Nanobody mutants against an NAD(P)-binding domain-containing protein

The target is an NAD(P)-binding domain-containing protein from Gammaproteobacteria.

Target sequence: MNDIAIVLGATGAVGKQLVRQLSVRADISRVIVISRRDLALSDEFAGADIAKLDLKVVDFQQLEQQVRSLIPADSLAFIALGTTQKQAGSQAAFRQIDHELAVAFARACKSAAVARLGVITAVGANVNSLSFYSRVKGEVERDIQALDLPSVFFARPSLLLGRPDDGRFAEKLTYMVFRPLTPWLPKAIRPVSVQCVAAAMLNVAYDADIDSAAFILTNAQIHQRCS

Starting nanobody, numbered sequentially along the chain: QVQLVETGGGSVQAGDSLTLSCAASERIDDLQFMGWYRQVPGKEREPVAALFVPGDITNYADSVEGRFTISRDNAKNTMYLRMSSLKPEDTAVYYCAAIEYFSWSPSDLYWGQGTQVTVSS

Co-folded model of the target and the binder:
Amino acid sequence: MNDIAIVLGATGAVGKQLVRQLSVRADISRVIVISRRDLALSDEFAGADIAKLDLKVVDFQQLEQQVRSLIPADSLAFIALGTTQKQAGSQAAFRQIDHELAVAFARACKSAAVARLGVITAVGANVNSLSFYSRVKGEVERDIQALDLPSVFFARPSLLLGRPDDGRFAEKLTYMVFRPLTPWLPKAIRPVSVQCVAAAMLNVAYDADIDSAAFILTNAQIHQRCS
Amino acid sequence: QVQLVETGGGSVQAGDSLTLSCAASERIDDLQFMGWYRQVPGKEREPVAALFVPGDITNYADSVEGRFTISRDNAKNTMYLRMSSLKPEDTAVYYCAAIEYFSWSPSDLYWGQGTQVTVSS
Repeated sequence: MNDIAIVLGATGAVGKQLVRQLSVRADISRVIVISRRDLALSDEFAGADIAKLDLKVVDFQQLEQQVRSLIPADSLAFIALGTTQKQAGSQAAFRQIDHELAVAFARACKSAAVARLGVITAVGANVNSLSFYSRVKGEVERDIQALDLPSVFFARPSLLLGRPDDGRFAEKLTYMVFRPLTPWLPKAIRPVSVQCVAAAMLNVAYDADIDSAAFILTNAQIHQRCS
Repeated sequence: QVQLVETGGGSVQAGDSLTLSCAASERIDDLQFMGWYRQVPGKEREPVAALFVPGDITNYADSVEGRFTISRDNAKNTMYLRMSSLKPEDTAVYYCAAIEYFSWSPSDLYWGQGTQVTVSS
């Protein structure tokens, strides 16, 4: 459909896979990488077609203003932001990253007339959840849907399997722990690889038969679509 | 950082019951996952029972289904493993594990120190 993609959160686990998988598509000529800091693209995105990557360093405190002119009309946009409360340092800092930046970028996508916006949230995203994290993810879905973009989908993965080939030691240990869980859990909550999440999101992004203004890509559908 | 403290291990006879406890330093509803794993020397650590906090979904290894029950007390931030009809094959070090809520980044996995369960025939 469209030959330009733009990714917010490209250095995250799923974001790196989105960039890699987009860059090797014959129908993609450019992948715009939005970052708060300079990146060594060949180091950061090993396996990607580096010639297609277009790094844009922006001030995240002015994210909406600075990306508005960077988002091409009819492009495919992806929000793959995320942090943990531990990494962010507080619930307020977590919300700033996972909600405020996501909604700000989605507003810029609306103004730029993107063709489709894909957003990573999580299993259990619900504005009424007792879990702070599930509540924030539900609010992201609610507030982005309220923007009335012509096409948006929300990917709700369960536990993400680490990247044993790309990961740090702690990520390899996490993968070893969750590998035995995978075959005996129902698909609604079965742990899922970051490669699979990215592949399923691209499968939905290019699915012309999805014509609803908002689509939920469940964890079970992620498992189905990534093969 | 989530801290997990297991209690309730010990030595029992085949057919007996034990209940393990895992007290968490955080509200259980703020975690994505809690679970029980066990390890026999020389073998890999294996899952026994899992609680996926969003949706309150539980699952069990085939070898313990019908005999072990996971439960929680939210007021005490404590997860339990009720083990009944114990067999010598259940002898292992039992670990409580938890994952902070996870939004697509690799999550921190937290472990307790483990508690020994020994089942004599």

Every structure and outcome here is computed, and none comes from a measurement.

1. Mutating the binder's phenylalanine 102 to tryptophan, in CDR3, gives a mutant predicted to bind more weakly. Phe102 rests against target Leu159, whereas the model cannot place Trp102 reliably. The larger ring may not fit, though the uncertain structure leaves that open. The starting design remains the template, the best design so far and the basis for the next mutant.

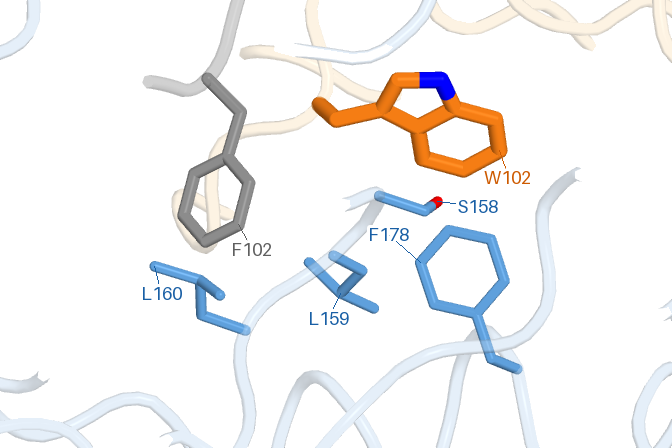
Phenylalanine 102 to tryptophan, with the old side chain in gray, the new one in orange, and target Ser158, Leu159, Leu160 and Phe178 in blue. Each close-up shows one of several predicted models, with close polar atoms joined by dashes; a bond that most other predictions lack is treated as absent in the text.

2. Changing asparagine 59 to histidine in CDR2 makes the nanobody more likely to bind, by the model. Like Asn59, His59 hydrogen-bonds to the backbone of target Trp184 and lies against Trp184 and Leu185, but it also reaches Pro186. The ring probably adds packing surface while preserving the polar contact. The gain comes despite losses elsewhere, including the salt bridge from binder Asp108 to target Lys86. This mutant becomes the template.

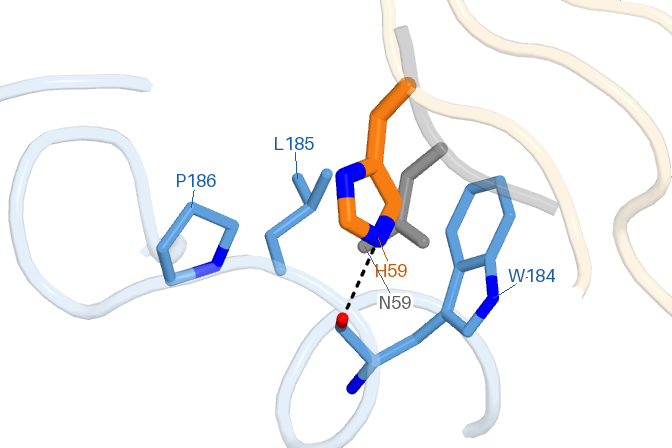
Asparagine 59 to histidine, beside target Trp184, Leu185 and Pro186.

3. The CDR3 mutant tryptophan 104 to glutamine is predicted to bind more tightly. Trp104, well surrounded in the starting design, contacts only target Gly82 in the current template. Gln104 lies along target loop residues Ala80, Leu81 and Gly82 and meets strand residue Ile120, suggesting that a slimmer, flexible side chain settles here more easily. Binder Asp30 also regains a hydrogen bond to the backbone of target Phe132. Gln104 is carried forward.

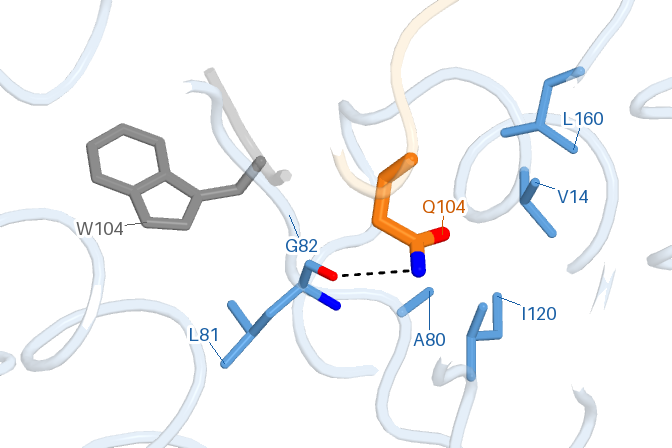
Tryptophan 104 to glutamine, with the old binder overlaid on the new pose, near target Ala80, Leu81, Gly82 and Ile120.

4. With tyrosine 101 to lysine, also in CDR3, predicted binding is far weaker. Tyr101 sits against target Ala122, Tyr133 and Lys137, while Lys101 only grazes Thr84. Binder Asp30 also loses target Tyr133, and binder Phe33 loses target Leu159. Removing the ring is a likely cost, and a positive charge near target Lys137 may add to it. The template keeps Tyr101.

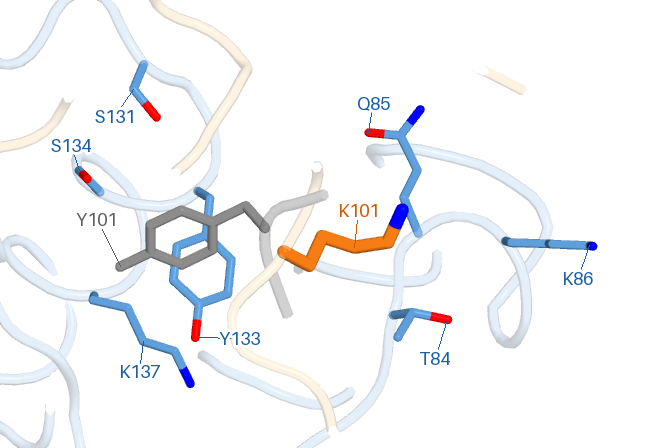
Tyrosine 101 to lysine, with target Thr84, Tyr133 and Lys137.

5. Mutating tyrosine 101 to alanine leaves the binder less likely to bind, by the model. The contacts with target Ala122, Tyr133 and Lys137 give way to a faint touch on Thr84. Since alanine brings no charge, the loss suggests that the ring's packing matters in itself. The mutation is dropped.

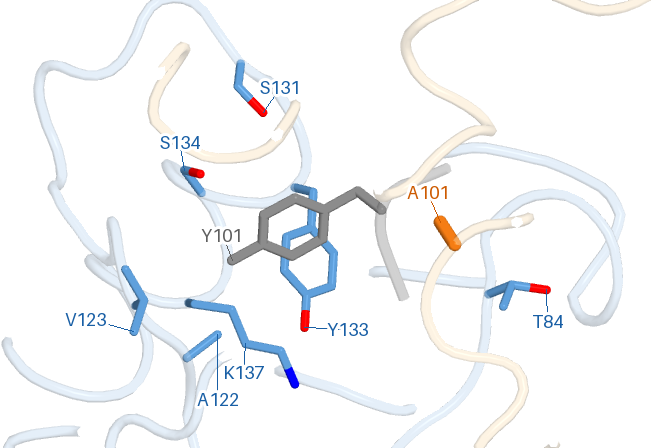
Tyrosine 101 to alanine, with target Thr84, Ala122, Tyr133 and Lys137.

6. In CDR1, phenylalanine 33 to isoleucine yields a mutant predicted to bind much more weakly. Phe33 spans target Leu159, in a loop, and Leu181, in a helix, but Ile33 reaches only Leu159. Hydrophobicity alone seems insufficient without the ring's length and flat face. A new hydrogen bond from binder Gln104 to the backbone of target Val14 does not make up the difference, and Phe33 stays.

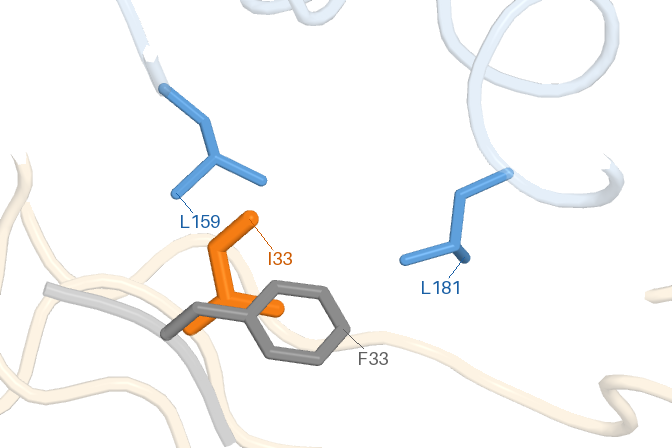
Phenylalanine 33 to isoleucine, beside target Leu159 and Leu181.

7. The CDR3 mutation serine 105 to aspartate leaves predicted binding about the same. Ser105 hardly meets target Leu160, while Asp105 hydrogen-bonds to the backbone of target Ala13, and binder Ser103 gains contact with target Thr83. The new bond may only repay the cost of drawing a polar group out of water. The template is unchanged.

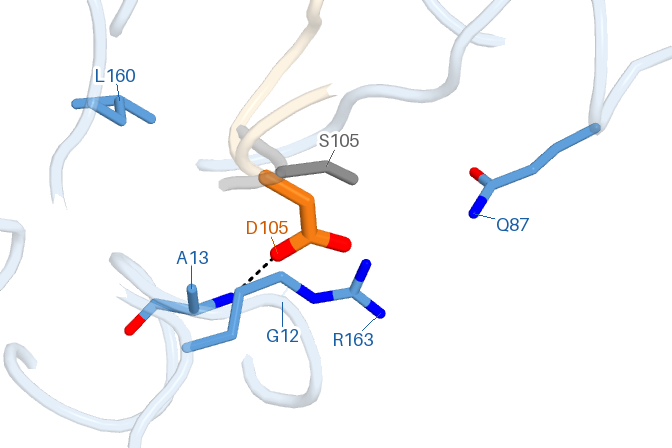
Serine 105 to aspartate, near target Gly12, Ala13 and Leu160.

8. After changing tyrosine 101 to phenylalanine, the nanobody is about as likely to bind as the template, by the model. Phe101 loses target Ala122 but still lies against Tyr133 and Lys137. Together with the lysine and alanine mutants, this points to the aromatic ring as the useful part, with the hydroxyl dispensable. Tyr101 is retained.

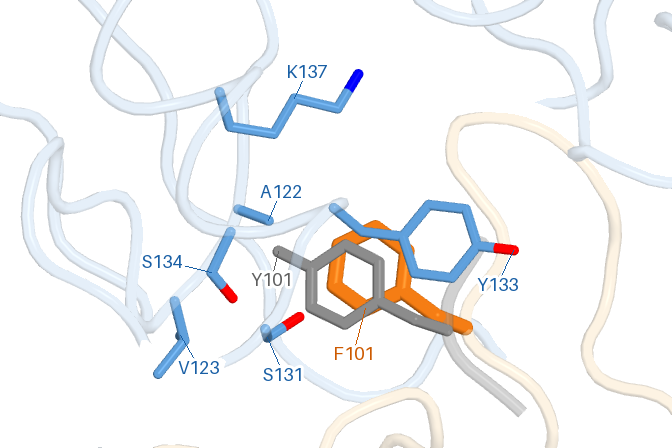
Tyrosine 101 to phenylalanine, with target Ala122, Tyr133 and Lys137.

9. Histidine 59 to lysine, in CDR2, is predicted to weaken binding. Lys59 still touches target Trp184, but lacks histidine's backbone hydrogen bond and its contacts with Leu185 and Pro186. Binder Phe52 meanwhile trades target Val123 for Leu185. A flexible, charged chain appears to match this stretch less well than a compact ring. His59 stays in the template.

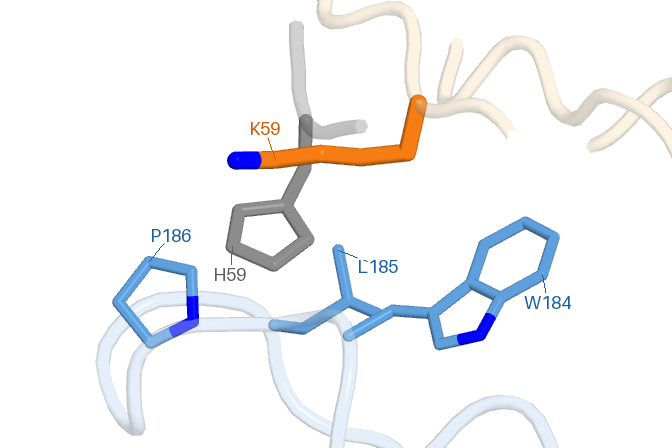
Histidine 59 to lysine, beside target Trp184, Leu185 and Pro186.

10. The mutant isoleucine 99 to methionine, in CDR3, is less likely to bind, by the model. Both side chains contact target Leu159 and Phe178, so the local contacts do not explain the result. The stiffer, branched isoleucine may hold the loop better, and the mutant also loses the hydrogen bond from binder Asp30 to the backbone of target Phe132. Ile99 is kept.

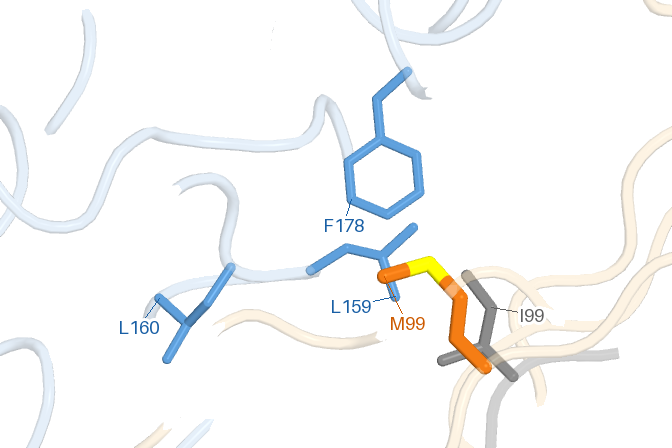
Isoleucine 99 to methionine, with target Leu159, Leu160 and Phe178.

11. Changing serine 105 to asparagine makes no clear difference to predicted binding. Like aspartate, Asn105 replaces a marginal contact with target Leu160 by a hydrogen bond to the backbone of Ala13. Binder Asp30 loses its bond to target Phe132. Whether charged or neutral, a partner for Ala13 seems to offer little net benefit, and the template keeps Ser105.

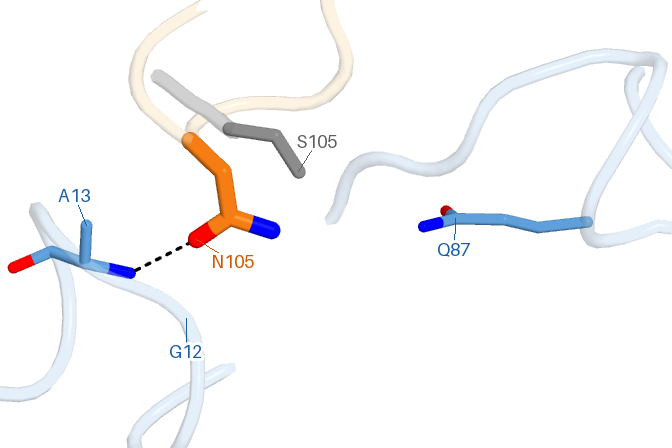
Serine 105 to asparagine, near target Gly12, Ala13 and Gln87.

12. With leucine 109 to tyrosine, in CDR3, the nanobody is predicted to bind more tightly. Leu109 contacts target helix residues Val177 and Phe178. Tyr109 keeps Val177, leaves Phe178 and extends to Leu173 and Thr174, packing against them and hydrogen-bonding to their backbone. A longer side chain with a polar tip plausibly suits this surface. Elsewhere, binder Ser103 gains target Thr83, and binder Asp30 loses its bond to target Phe132. This mutant is the new template.

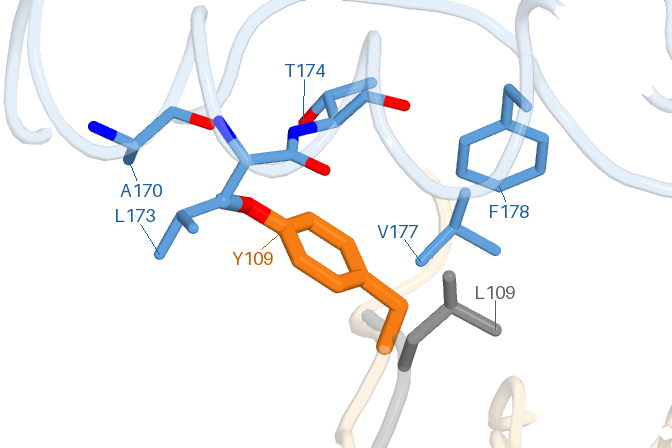
Leucine 109 to tyrosine, along target Leu173, Thr174, Val177 and Phe178.

13. Phenylalanine 102 to valine leaves the modelled likelihood of binding essentially unchanged. In this template Phe102 leans on target Leu160, and Val102 meets target Thr84 instead. Giving up the ring at no evident cost suggests that it contributes little overall. The mutation is not carried forward.

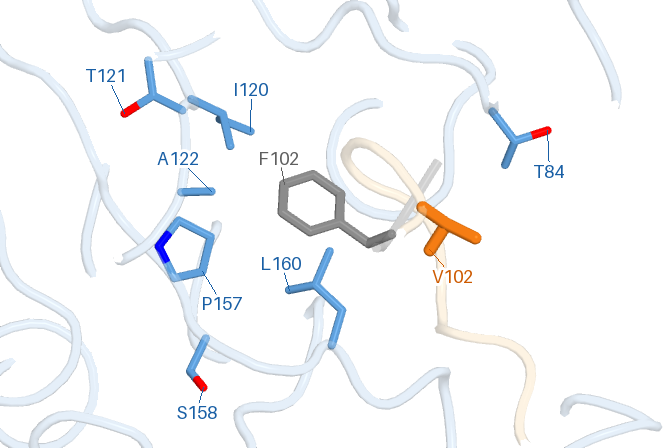
Phenylalanine 102 to valine, with target Thr84, Ile120 and Leu160.

14. Mutating phenylalanine 102 to serine makes the nanobody more likely to bind, by the model. Ser102 gives up target Leu160 and only brushes Thr84, so its own contacts do not account for the gain. Binder Asp108 recovers its salt bridge with target Lys86, while binder Ser103 loses contact with target Thr83. A small polar residue may let CDR3 settle in a way that valine and the aromatic rings do not. Ser102 enters the template.

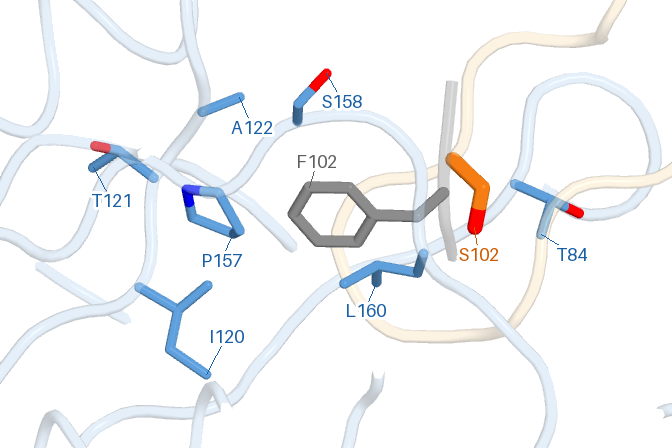
Phenylalanine 102 to serine, with target Thr84, Ile120 and Leu160.

15. The CDR2 mutant histidine 59 to serine is predicted to bind more weakly. Ser59 remains against target Trp184, without the backbone hydrogen bond or the contacts with Leu185 and Pro186. Serine is probably too short to make them, and since lysine loses the same interactions, shape seems to matter as well as length. The template retains His59.

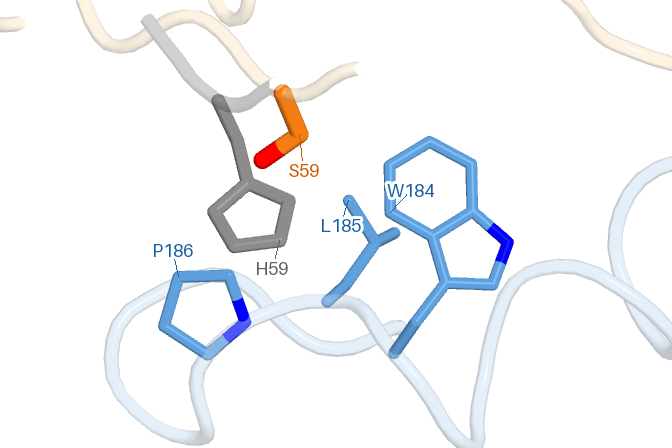
Histidine 59 to serine, beside target Trp184, Leu185 and Pro186.

16. Tyrosine 109 to isoleucine, in CDR3, makes binding less likely, by the model. In this template Tyr109 rests on target Leu173 and Val177, though its earlier hydrogen bonds are absent. Ile109 contacts Thr174 and Phe178 instead. New contacts from binder Tyr37 to target Val177 and from binder Pro106 to target Val194 do not compensate. Neither leucine nor isoleucine reaches Leu173, which may be tyrosine's advantage. Tyr109 stays.

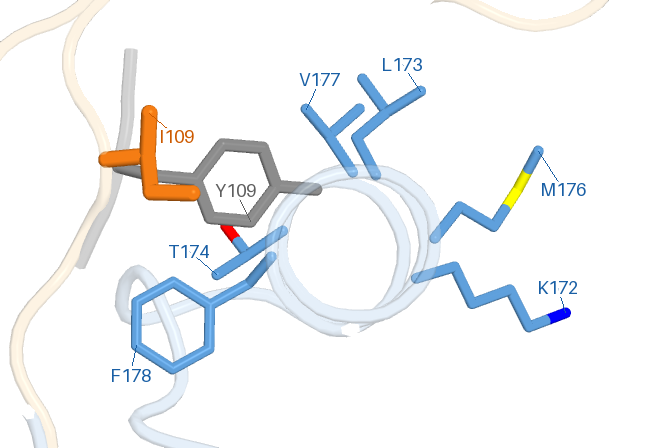
Tyrosine 109 to isoleucine, along target Leu173, Thr174, Val177 and Phe178.

The best design overall is mutant 14, which is predicted to bind far more tightly than the starting nanobody and has a confidently modelled interface. It carries asparagine 59 to histidine, phenylalanine 102 to serine, tryptophan 104 to glutamine and leucine 109 to tyrosine.

Final sequence: QVQLVETGGGSVQAGDSLTLSCAASERIDDLQFMGWYRQVPGKEREPVAALFVPGDITHYADSVEGRFTISRDNAKNTMYLRMSSLKPEDTAVYYCAAIEYSSQSPSDYYWGQGTQVTVSS

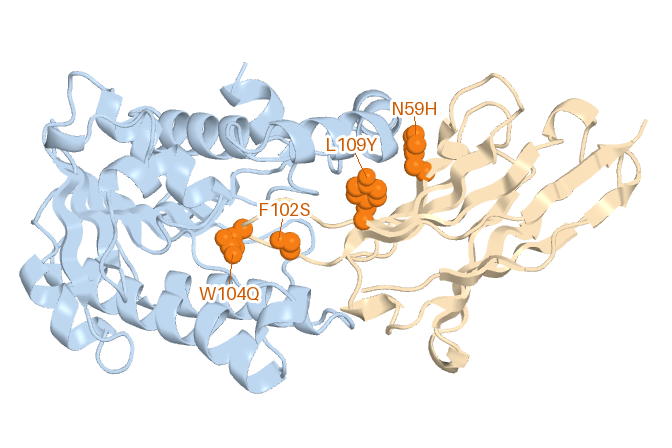
The whole final complex, with the target in pale blue, the binder in pale orange and the side chains that differ from the start as orange spheres.

The predictions favor a binder that covers the target's hydrophobic surface with side chains of particular shapes. Binder position 33 favors an aromatic ring spanning target Leu159 and Leu181, and position 99 a branched isoleucine against target Leu159, Val177 and Phe178. Position 101 calls for a ring against target Tyr133, either tyrosine or phenylalanine. Histidine is preferred at binder position 59, where it combines a hydrogen bond to the backbone of target Trp184 with packing as far as Pro186. Tyrosine is preferred at 109, where it covers target Leu173 and Val177.

In the middle of CDR3, the predictions favor less bulk and more polarity: serine at 102, and glutamine at 104 beside target Leu81 and Gly82. In that setting binder Ser103 hydrogen-bonds to target Asp98 and Lys137, and binder Asp108 pairs with target Lys86, although no mutant tests either directly. Position 105 accepts serine, aspartate and asparagine about equally. The changes to avoid, by the model, are removing the ring at 33 or 101, especially for lysine at 101, and placing lysine or serine at 59, methionine at 99, tryptophan at 102 or isoleucine at 109.